# Mutations in a minibinder directed at a DUF6760 family protein

A protein surface that mixes oily and charged side chains poses a double problem: a binder must shield the former from water without leaving the latter buried and unpaired. The target here is a DUF6760 family protein from Oscillatoriales, possibly a single domain of it, and the binder has 90 residues. All structures and outcomes come from computational prediction, not measurement, and real binding may differ.

Target sequence: MRNSTIFEFTLPKGFLDAEGSIHQVGMMRLATGEDEIYVQKHPQVRQNPAYAMLVMLSRLIDDFGHLSVVTPEMLEQLFLIDLLYLRDFFAQIHQPLDVVSGGKVFGYPLEQLYQEVALIAFYFHWSLDDILSLEHSERSRWVQLISQLHK

Starting binder: LEDLDPVGAEEIDLDPTTVDEVLDRAVELAGYPYGIVVVDRDGDSRFLAFATREDAEEALEVLERSPEVSSALLLGDQDPEERLERRRRR

The predicted pose of the binder on its target:
């Protein structure tokens, strides 16, 4: 998998842009290790972990209503039902890939991520950037494969 | 849904008619402009929905002082429906 897995969504009410137009259709990709590190190091997330949902969603939404940039502040302006929809959508697209960690939807454990990176780098000699660019489910599958090869 | 009790039960000591109104709107998530994302001490997140800013703000104060809550974030500081009306076609 060299490209991000992307899913199309349709918001119940839609995002209202600064010009007053409403955008209901967008795209969300699966999260990677790089995304998780960015979110957990974000200053606003360090101050308030509950902000992690907005930062992660802002990184994963790629083409929201033809906007070039999606920010956490824009997501704060969503109708609440649209935000709940996105939270549930995020959970749904990550569940079938066995990426759920301890029942938490946001906040992949960084210690676990670094352990997975170290394992893959040790056995496959892939670069840190290459490993961090993997979706959580892809990285998990490689870790599982290493386990199977290891007797 | 998991939990609307901290707001509706204690911090919003509303008359029965007002409470019933809030509960009806809580069951219909489409009509709730305000929410709180709550992260508990185990790291689990929950979402609470509120019909009015005042209810959400009162709930936030209770949650921020609760020993079982690690962090909380109020969403919907601006009324999206009011913003749509003020912008009209802009």
């Amino acid at each position: 998998m060299r490209n991000s897995t992307i899913f199309e969504f349709t918001l119940p009410k839609g995002f209202l842009d600064a010009e007053g137009s409403i955008h209901q259709v967008g795209m969300m990709r699966l999260a990677t290790g790089e995304d998780e590190i960015y979110v957990q190091k974000h200053p606003q997330v360090r101050q308030n972990p509950a902000y992690a949902m907005l930062v992660m969603l802002s990184r994963l939404i790629d083409d929201f209503g033809h906007l070039s940039v999606v920010t956490p502040e824009m997501l704060e302006q969503l109708f609440l039902i649209d935000l709940l929809y996105l939270r549930d959508f995020f959970a749904q697209i990550h569940q079938p890939l066995d990426v759920v960690s301890g029942g938490k939807v946001f906040g992949y454990p960084l210690e676990q991520l670094y352990q997975e990176v170290a394992l893959i780098a040790f056995y496959f000699h892939w670069s840190l950037d290459d490993i961090l660019s993997l979706e959580h489910s892809e990285r998990s599958r490689w870790v599982q494969l290493i386990s199977q090869l290891h007797k | 849904l998991e939990d609307l009790d901290p707001v509706g039960a204690e911090e919003i000591d509303l008359d029965p008619t007002t409470v019933d109104e809030v509960l009806d709107r809580a069951v219909e998530l489409a009509g709730y402009p305000y929410g709180i994302v709550v992260v508990d001490r185990d790291g689990d997140s929950r979402f609470l929905a509120f019909a009015t800013r005042e209810d959400a703000e009162e709930a936030l104060e209770v949650l921020e002082r609760s020993p079982e809550v690690s962090s909380a974030l109020l969403l919907g500081d601006q009324d999206p429906e009011e913003r749509l009306e003020r912008r009209r076609r802009r």

The starting design has no reliably placed binding mode, so its residues cannot be assigned target partners. Each variant is made from, and compared with, the best design so far.

## Variant 1

The mutation p.Glu81Met replaces an acid in the binder's third helix with a flexible nonpolar side chain. The ranking is essentially unchanged, and the binder's placement remains uncertain. The mutation is dropped.

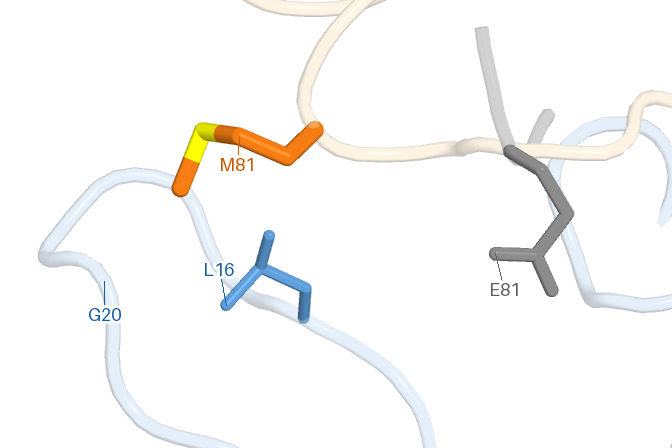
Close-up of p.Glu81Met, old binder overlaid on the new pose, with the old side chain gray, the new one orange and target Leu16 and Gly20 blue. Here and below, any dashes link polar atoms that lie close in one sampled model; some don't hold up in repeat predictions, and the text doesn't count them.

## Variant 2

In p.Asp42Ser + p.Ala72Glu, a binder loop loses a negative charge and the third strand gains one. This variant ranks worse and is discarded. With no dependable pose, contacts cannot explain why.

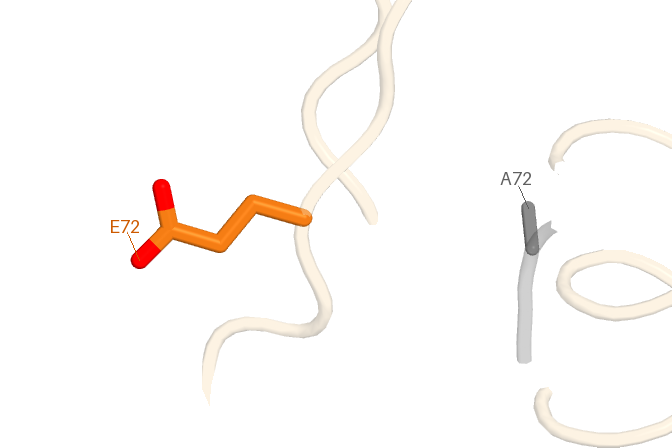
Close-up of p.Ala72Glu, old binder overlaid on the new pose, with no target residue near enough to draw.

## Variant 3

Next, p.Phe47Met + p.Arg83Gly removes an aromatic ring from the second strand and a positive charge from the third helix. The pair ranks about level with the start and is not kept. Docking remains unresolved.

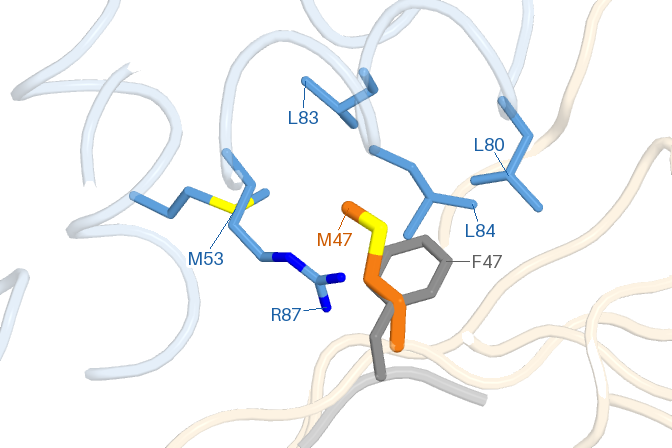
Close-up of p.Phe47Met with target Met53, Leu80, Leu83, Leu84 and Arg87.

## Variant 4

The pair p.Leu73Asp + p.Pro80Ala puts an acid in the third strand and removes a proline from the third helix. The result is a poorer predicted binder, still without a defined position. Aspartate generally favors strands less than leucine does, which may contribute.

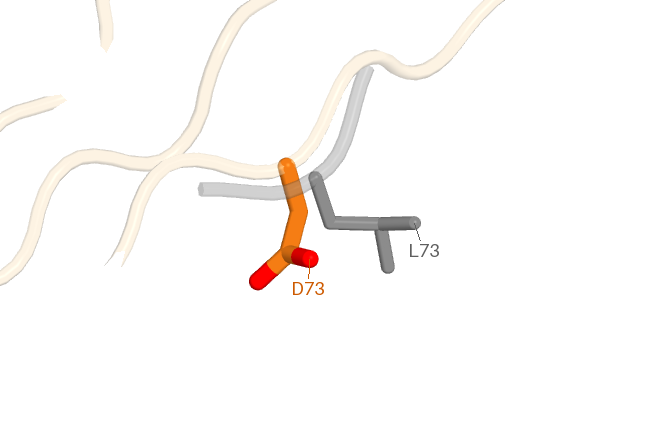
Close-up of p.Leu73Asp, old binder overlaid on the new pose, with no target residue within drawing range.

## Variant 5

With p.Asp42Tyr + p.Pro80Ile, larger side chains enter a loop and the third helix. The ranking hardly moves, and the added nonpolar surface yields no clear binding mode. Neither mutation is retained.

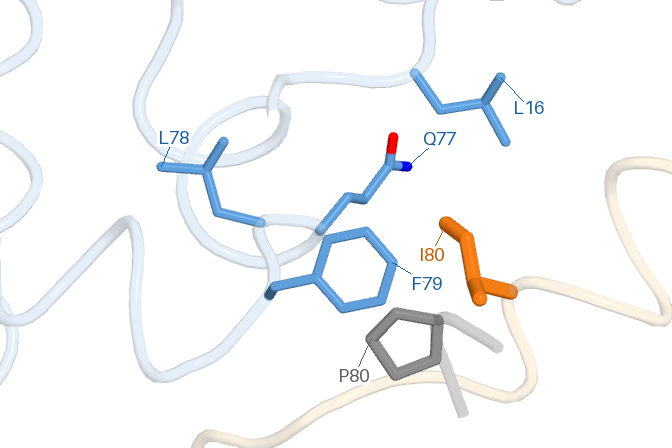
Close-up of p.Pro80Ile with target Leu16, Gln77, Leu78 and Phe79.

## Variant 6

Near the binder's C-terminus, p.Arg89Ile exchanges a helical positive charge for a branched hydrocarbon. It ranks much like the start, leaves placement in doubt and is set aside.

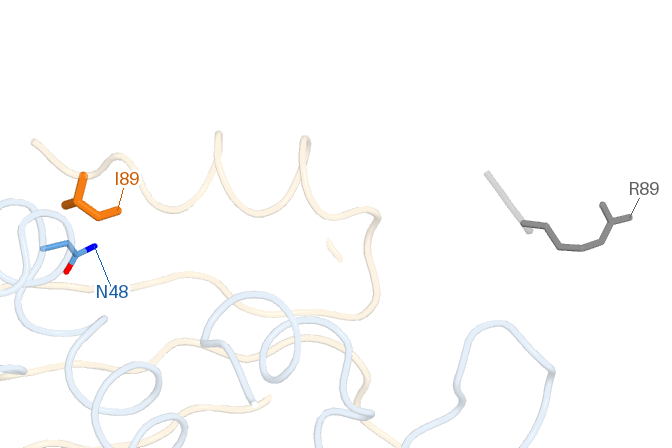
Close-up of p.Arg89Ile with target Asn48, old binder overlaid on the new pose.

## Variant 7

The mutation p.Glu81Asp shortens the third-helix acid while keeping its charge. As with methionine here, the ranking is about the same and no trustworthy pose emerges. The start remains the best design so far.

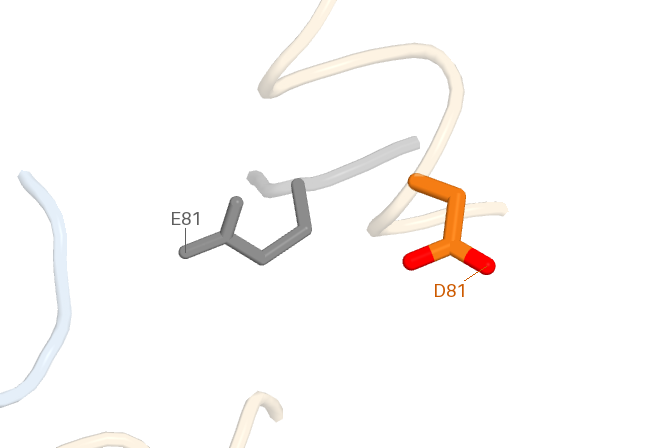
Close-up of p.Glu81Asp, old binder overlaid on the new pose, with no target residue close enough to show.

## Variant 8

In p.Ser45Glu + p.Gln78Tyr, the second strand gains an acid and the loop after the third strand gains an aromatic ring. The variant ranks far better and becomes the best design so far. The binder now takes a defined position, with Glu45 forming a salt bridge to target Arg87, while Tyr78 makes no consistent target contact. The charge pair plausibly anchors the binder, although neither mutation is tested alone.

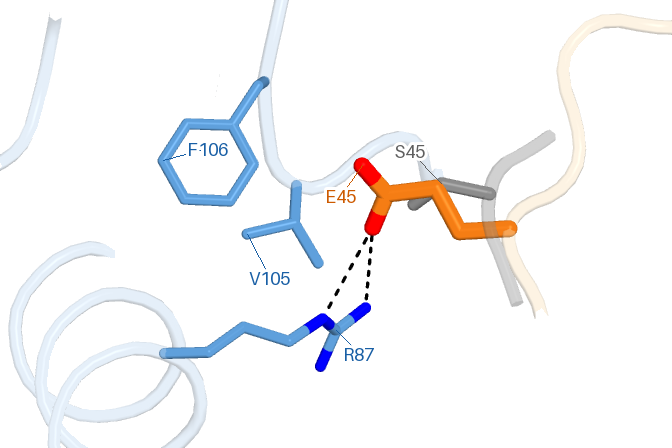
Close-up of p.Ser45Glu with target Arg87, Val105 and Phe106.

## Variant 9

The pair p.Asp15Glu + p.Val37Leu lengthens two binder side chains. Asp15, in a loop, has no lasting target contact, and Val37, in the first strand, only grazes target Ala50 and Met53. The variant is predicted to bind better, and both mutations are carried forward.

Leu37 rests against target Met53, and Glu15 brushes target Asp88. Binder Thr17 also gains a hydrogen bond to target Asp88, and binder Arg87 meets target Gln77. Leucine's longer reach may fill a nonpolar gap, but its contribution is not isolated.

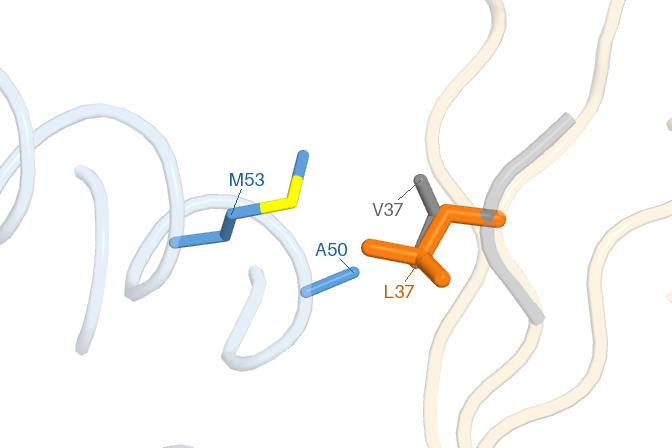
Close-up of p.Val37Leu with target Ala50 and Met53.

## Variant 10

The mutation p.Tyr32Arg puts a positive charge on a binder loop whose tyrosine lightly touches target Leu80. It ranks better and is adopted. Arg32 touches that leucine just as lightly. The new contacts of binder Thr17 and Arg87 disappear, as does packing between binder Arg25 and target Ile81, so the contacts do not explain the gain.

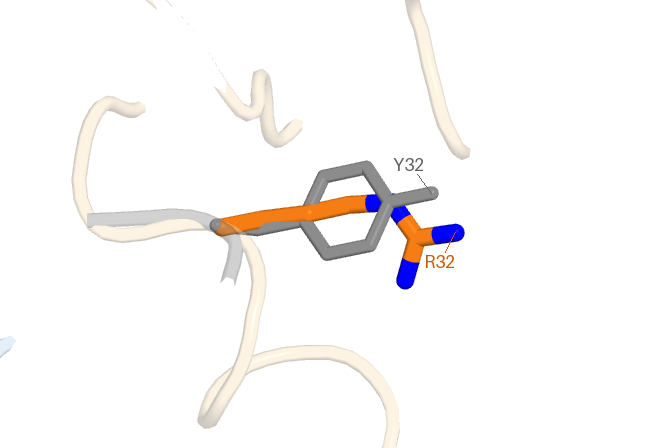
Close-up of p.Tyr32Arg, with no target residue near enough to draw.

## Variant 11

In p.Leu75Ile + p.Arg83Phe, the affected binder residues are third-strand Leu75, which lies against target Leu83, and third-helix Arg83, which lies against target Gln77. The variant is a far poorer predicted binder and is discarded.

Ile75 contacts target Leu80 and Leu83, and Phe83 meets target Leu16 and Phe79. Binder Asp77, however, loses its packing with target Phe79 and its hydrogen bond to the target Leu80 backbone. The new nonpolar contacts may come at the cost of a poorer overall fit.

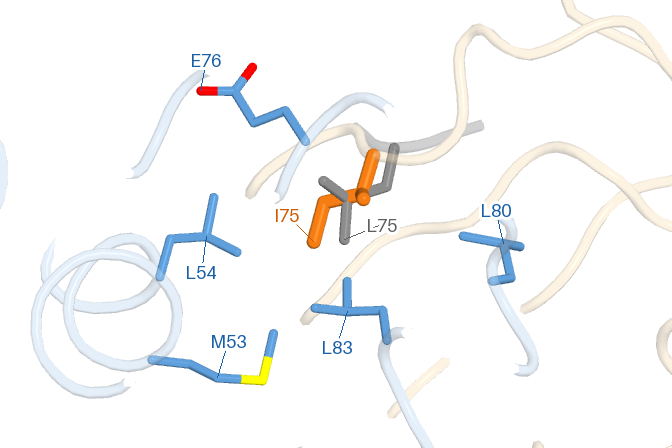
Close-up of p.Leu75Ile with target Met53, Leu54, Glu76, Leu80 and Leu83.

## Variant 12

The pair p.Pro33Lys + p.Leu75Ile alters a loop proline that skims target Leu80, along with the leucine facing target Leu83. It ranks far worse and is not kept.

Lys33 remains peripheral, Ile75 again reaches both target leucines, and binder Asp77 loses the same interactions. Binder Tyr78, Pro80 and Leu84 newly meet target Gln77, Phe79 and Leu16, respectively. Isoleucine branches nearer the backbone than leucine and may shift the fit, though losing proline could also matter.

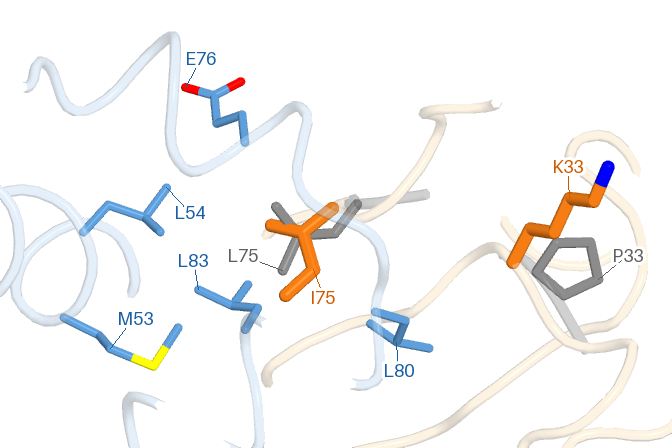
Close-up of p.Leu75Ile and p.Pro33Lys with target Met53, Leu54, Glu76, Leu80 and Leu83.

## Variant 13

With p.Phe47Leu + p.Leu75Ile, the binder exchanges the ring covering target Leu80 and Leu84, as well as the leucine beside target Leu83. The pair is predicted to destabilize the complex and is dropped.

Leu47 keeps the ring's partners, and Ile75 adds target Leu80. Binder Pro16, Thr17 and Val19 gain contacts with target Ala91, Asp88 and Tyr85, respectively, while binder Arg25 leaves target Leu84. Asp77's interactions survive, so their loss cannot explain every setback involving Ile75.

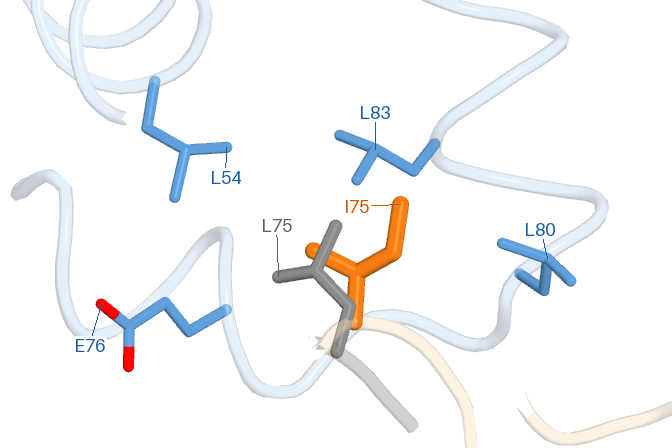
Close-up of p.Leu75Ile with target Leu54, Glu76, Leu80 and Leu83.

## Variant 14

The pair p.Leu73Ile + p.Leu75Ile changes the branching of two third-strand leucines. Leu73 nestles among target Ala50, Tyr51 and Leu54, and Leu75 adjoins target Leu83. This variant ranks worse and is set aside.

Both isoleucines retain those partners, and Ile75 adds target Leu80. Binder Leu29 and Val39 gain nonpolar contacts, but Arg25 leaves target Leu84. Hydrogen bonds also vanish between the binder Ala72 backbone and target Asn48, and between binder Asp77 and the target Leu80 backbone, suggesting that the strand sits less well.

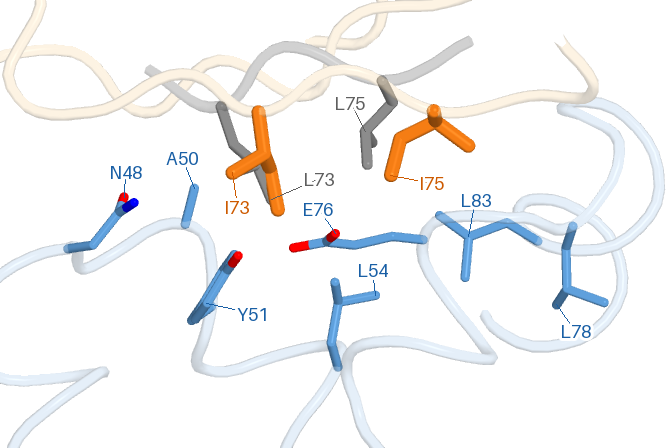
Close-up of p.Leu73Ile and p.Leu75Ile with target Asn48, Ala50, Tyr51, Leu54, Glu76, Leu78 and Leu83.

## Variant 15

In p.Leu73Ile + p.Asp77Gly, the same Leu73 mutation accompanies removal of the loop side chain that engages target Phe79 and the Leu80 backbone. The ranking is little changed, and the best design so far stands.

Ile73 preserves leucine's contacts, Gly77 makes no persistent ones, and binder Tyr78 reaches target Leu16. Asp77 thus appears dispensable in this setting, and the tolerance of Ile73 points toward Ile75 as the liability in variant 14.

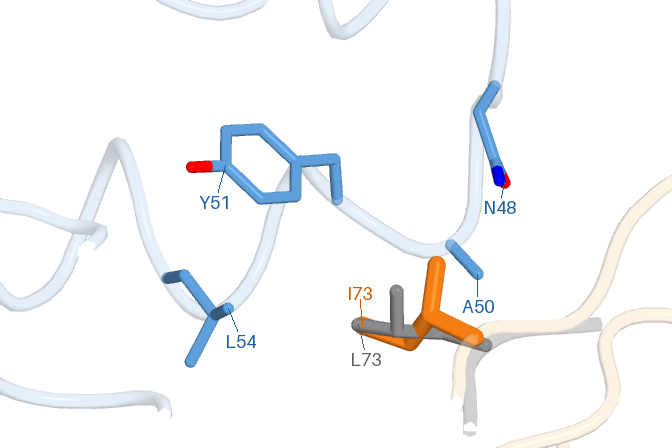
Close-up of p.Leu73Ile with target Asn48, Ala50, Tyr51 and Leu54.

## Variant 16

The pair p.Ala72Leu + p.Arg87Lys alters binder Ala72, whose backbone hydrogen-bonds to target Asn48, and binder Arg87, a third-helix residue without a steady partner. Predicted binding is about the same, and neither mutation is retained.

Leu72 keeps the backbone bond, while Lys87 lies against target Tyr51 and forms a salt bridge with target Glu76. Lost packing by binder Leu37, Ser71 and Asp77 may offset these gains.

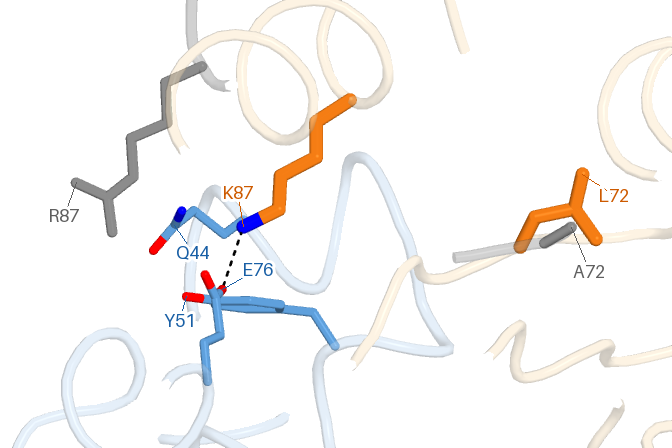
Close-up of p.Arg87Lys and p.Ala72Leu with target Gln44, Tyr51 and Glu76, old binder overlaid on the new pose.

## Variant 17

With p.Pro33Phe + p.Leu73Trp, aromatic rings replace the proline bordering target Leu80 and the leucine among target Ala50, Tyr51 and Leu54. The variant is predicted to bind far worse and is discarded. The binder can no longer be placed reliably. Tryptophan is probably too bulky for leucine's niche, although the loop mutation may share responsibility.

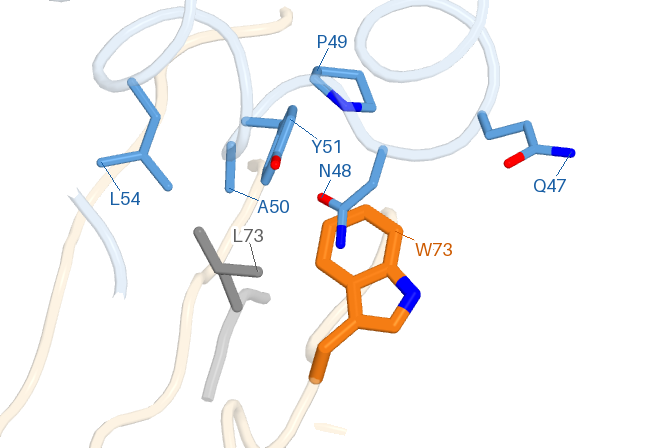
Close-up of p.Leu73Trp with target Gln47, Asn48, Pro49, Ala50, Tyr51 and Leu54, the variant overlaid on the earlier design's pose.

## Variant 18

The pair p.Ala26Tyr + p.Leu73Arg enlarges a first-helix alanine that grazes target Ile81 and puts a charge in place of the leucine contacting target Ala50, Tyr51 and Leu54. It ranks far worse and is not adopted.

Tyr26 settles against target Ile81. Arg73 keeps target Tyr51 and forms a salt bridge with target Glu76, but gives up Ala50 and Leu54. Binder Leu29 and Tyr78 gain contacts, while Arg25 and Asp77 lose some. The salt bridge probably cannot repay the lost nonpolar packing, though Tyr26's effect is not separated.

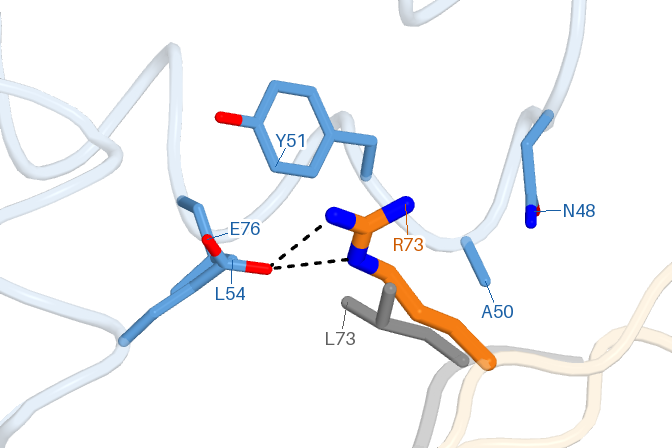
Close-up of p.Leu73Arg with target Asn48, Ala50, Tyr51, Leu54 and Glu76.

## The best design and the target's preferences

Variant 10 is the best overall, carrying p.Asp15Glu + p.Tyr32Arg + p.Val37Leu + p.Ser45Glu + p.Gln78Tyr. It ranks far better than the start and has a confidently predicted interface.

Final binder: LEDLDPVGAEEIDLEPTTVDEVLDRAVELAGRPYGILVVDRDGDERFLAFATREDAEEALEVLERSPEVSSALLLGDYDPEERLERRRRR

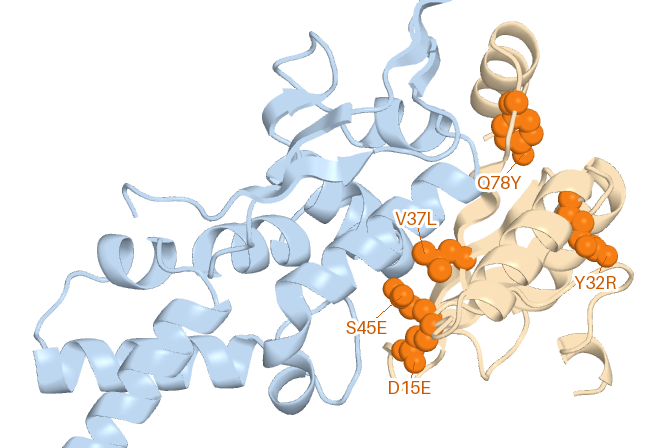
The final complex, with the target pale blue, the binder pale orange and side chains differing from the start as orange spheres.

The predictions favor nonpolar binder side chains laid across two helical patches of the target. Binder Leu37, Val39 and Leu73 together cover target Ala50, Tyr51, Met53 and Leu54. Binder Leu29, Phe47 and Leu75 cover target Leu80, Ile81, Leu83 and Leu84.

Around this core, the predictions favor complementary polar groups: an acid at binder position 45 for target Arg87, and a base at position 25 for target Asp88. Binder backbone hydrogen bonds run from Leu14, Asp42 and Ala72 to target Arg87, Lys104 and Asn48, respectively, and binder Ser71 bonds to the target Ala50 backbone. Arginine is preferred to tyrosine at binder position 32, for reasons that remain unclear.

Position 73 appears to need a medium-sized aliphatic side chain, leucine or isoleucine, and position 75 appears to prefer leucine. The predictions argue against bulk or charge at 73, isoleucine at 75 and replacing Pro33, although each is tested only alongside another mutation. Extra peripheral contacts do not appear to compensate for a disturbed nonpolar core.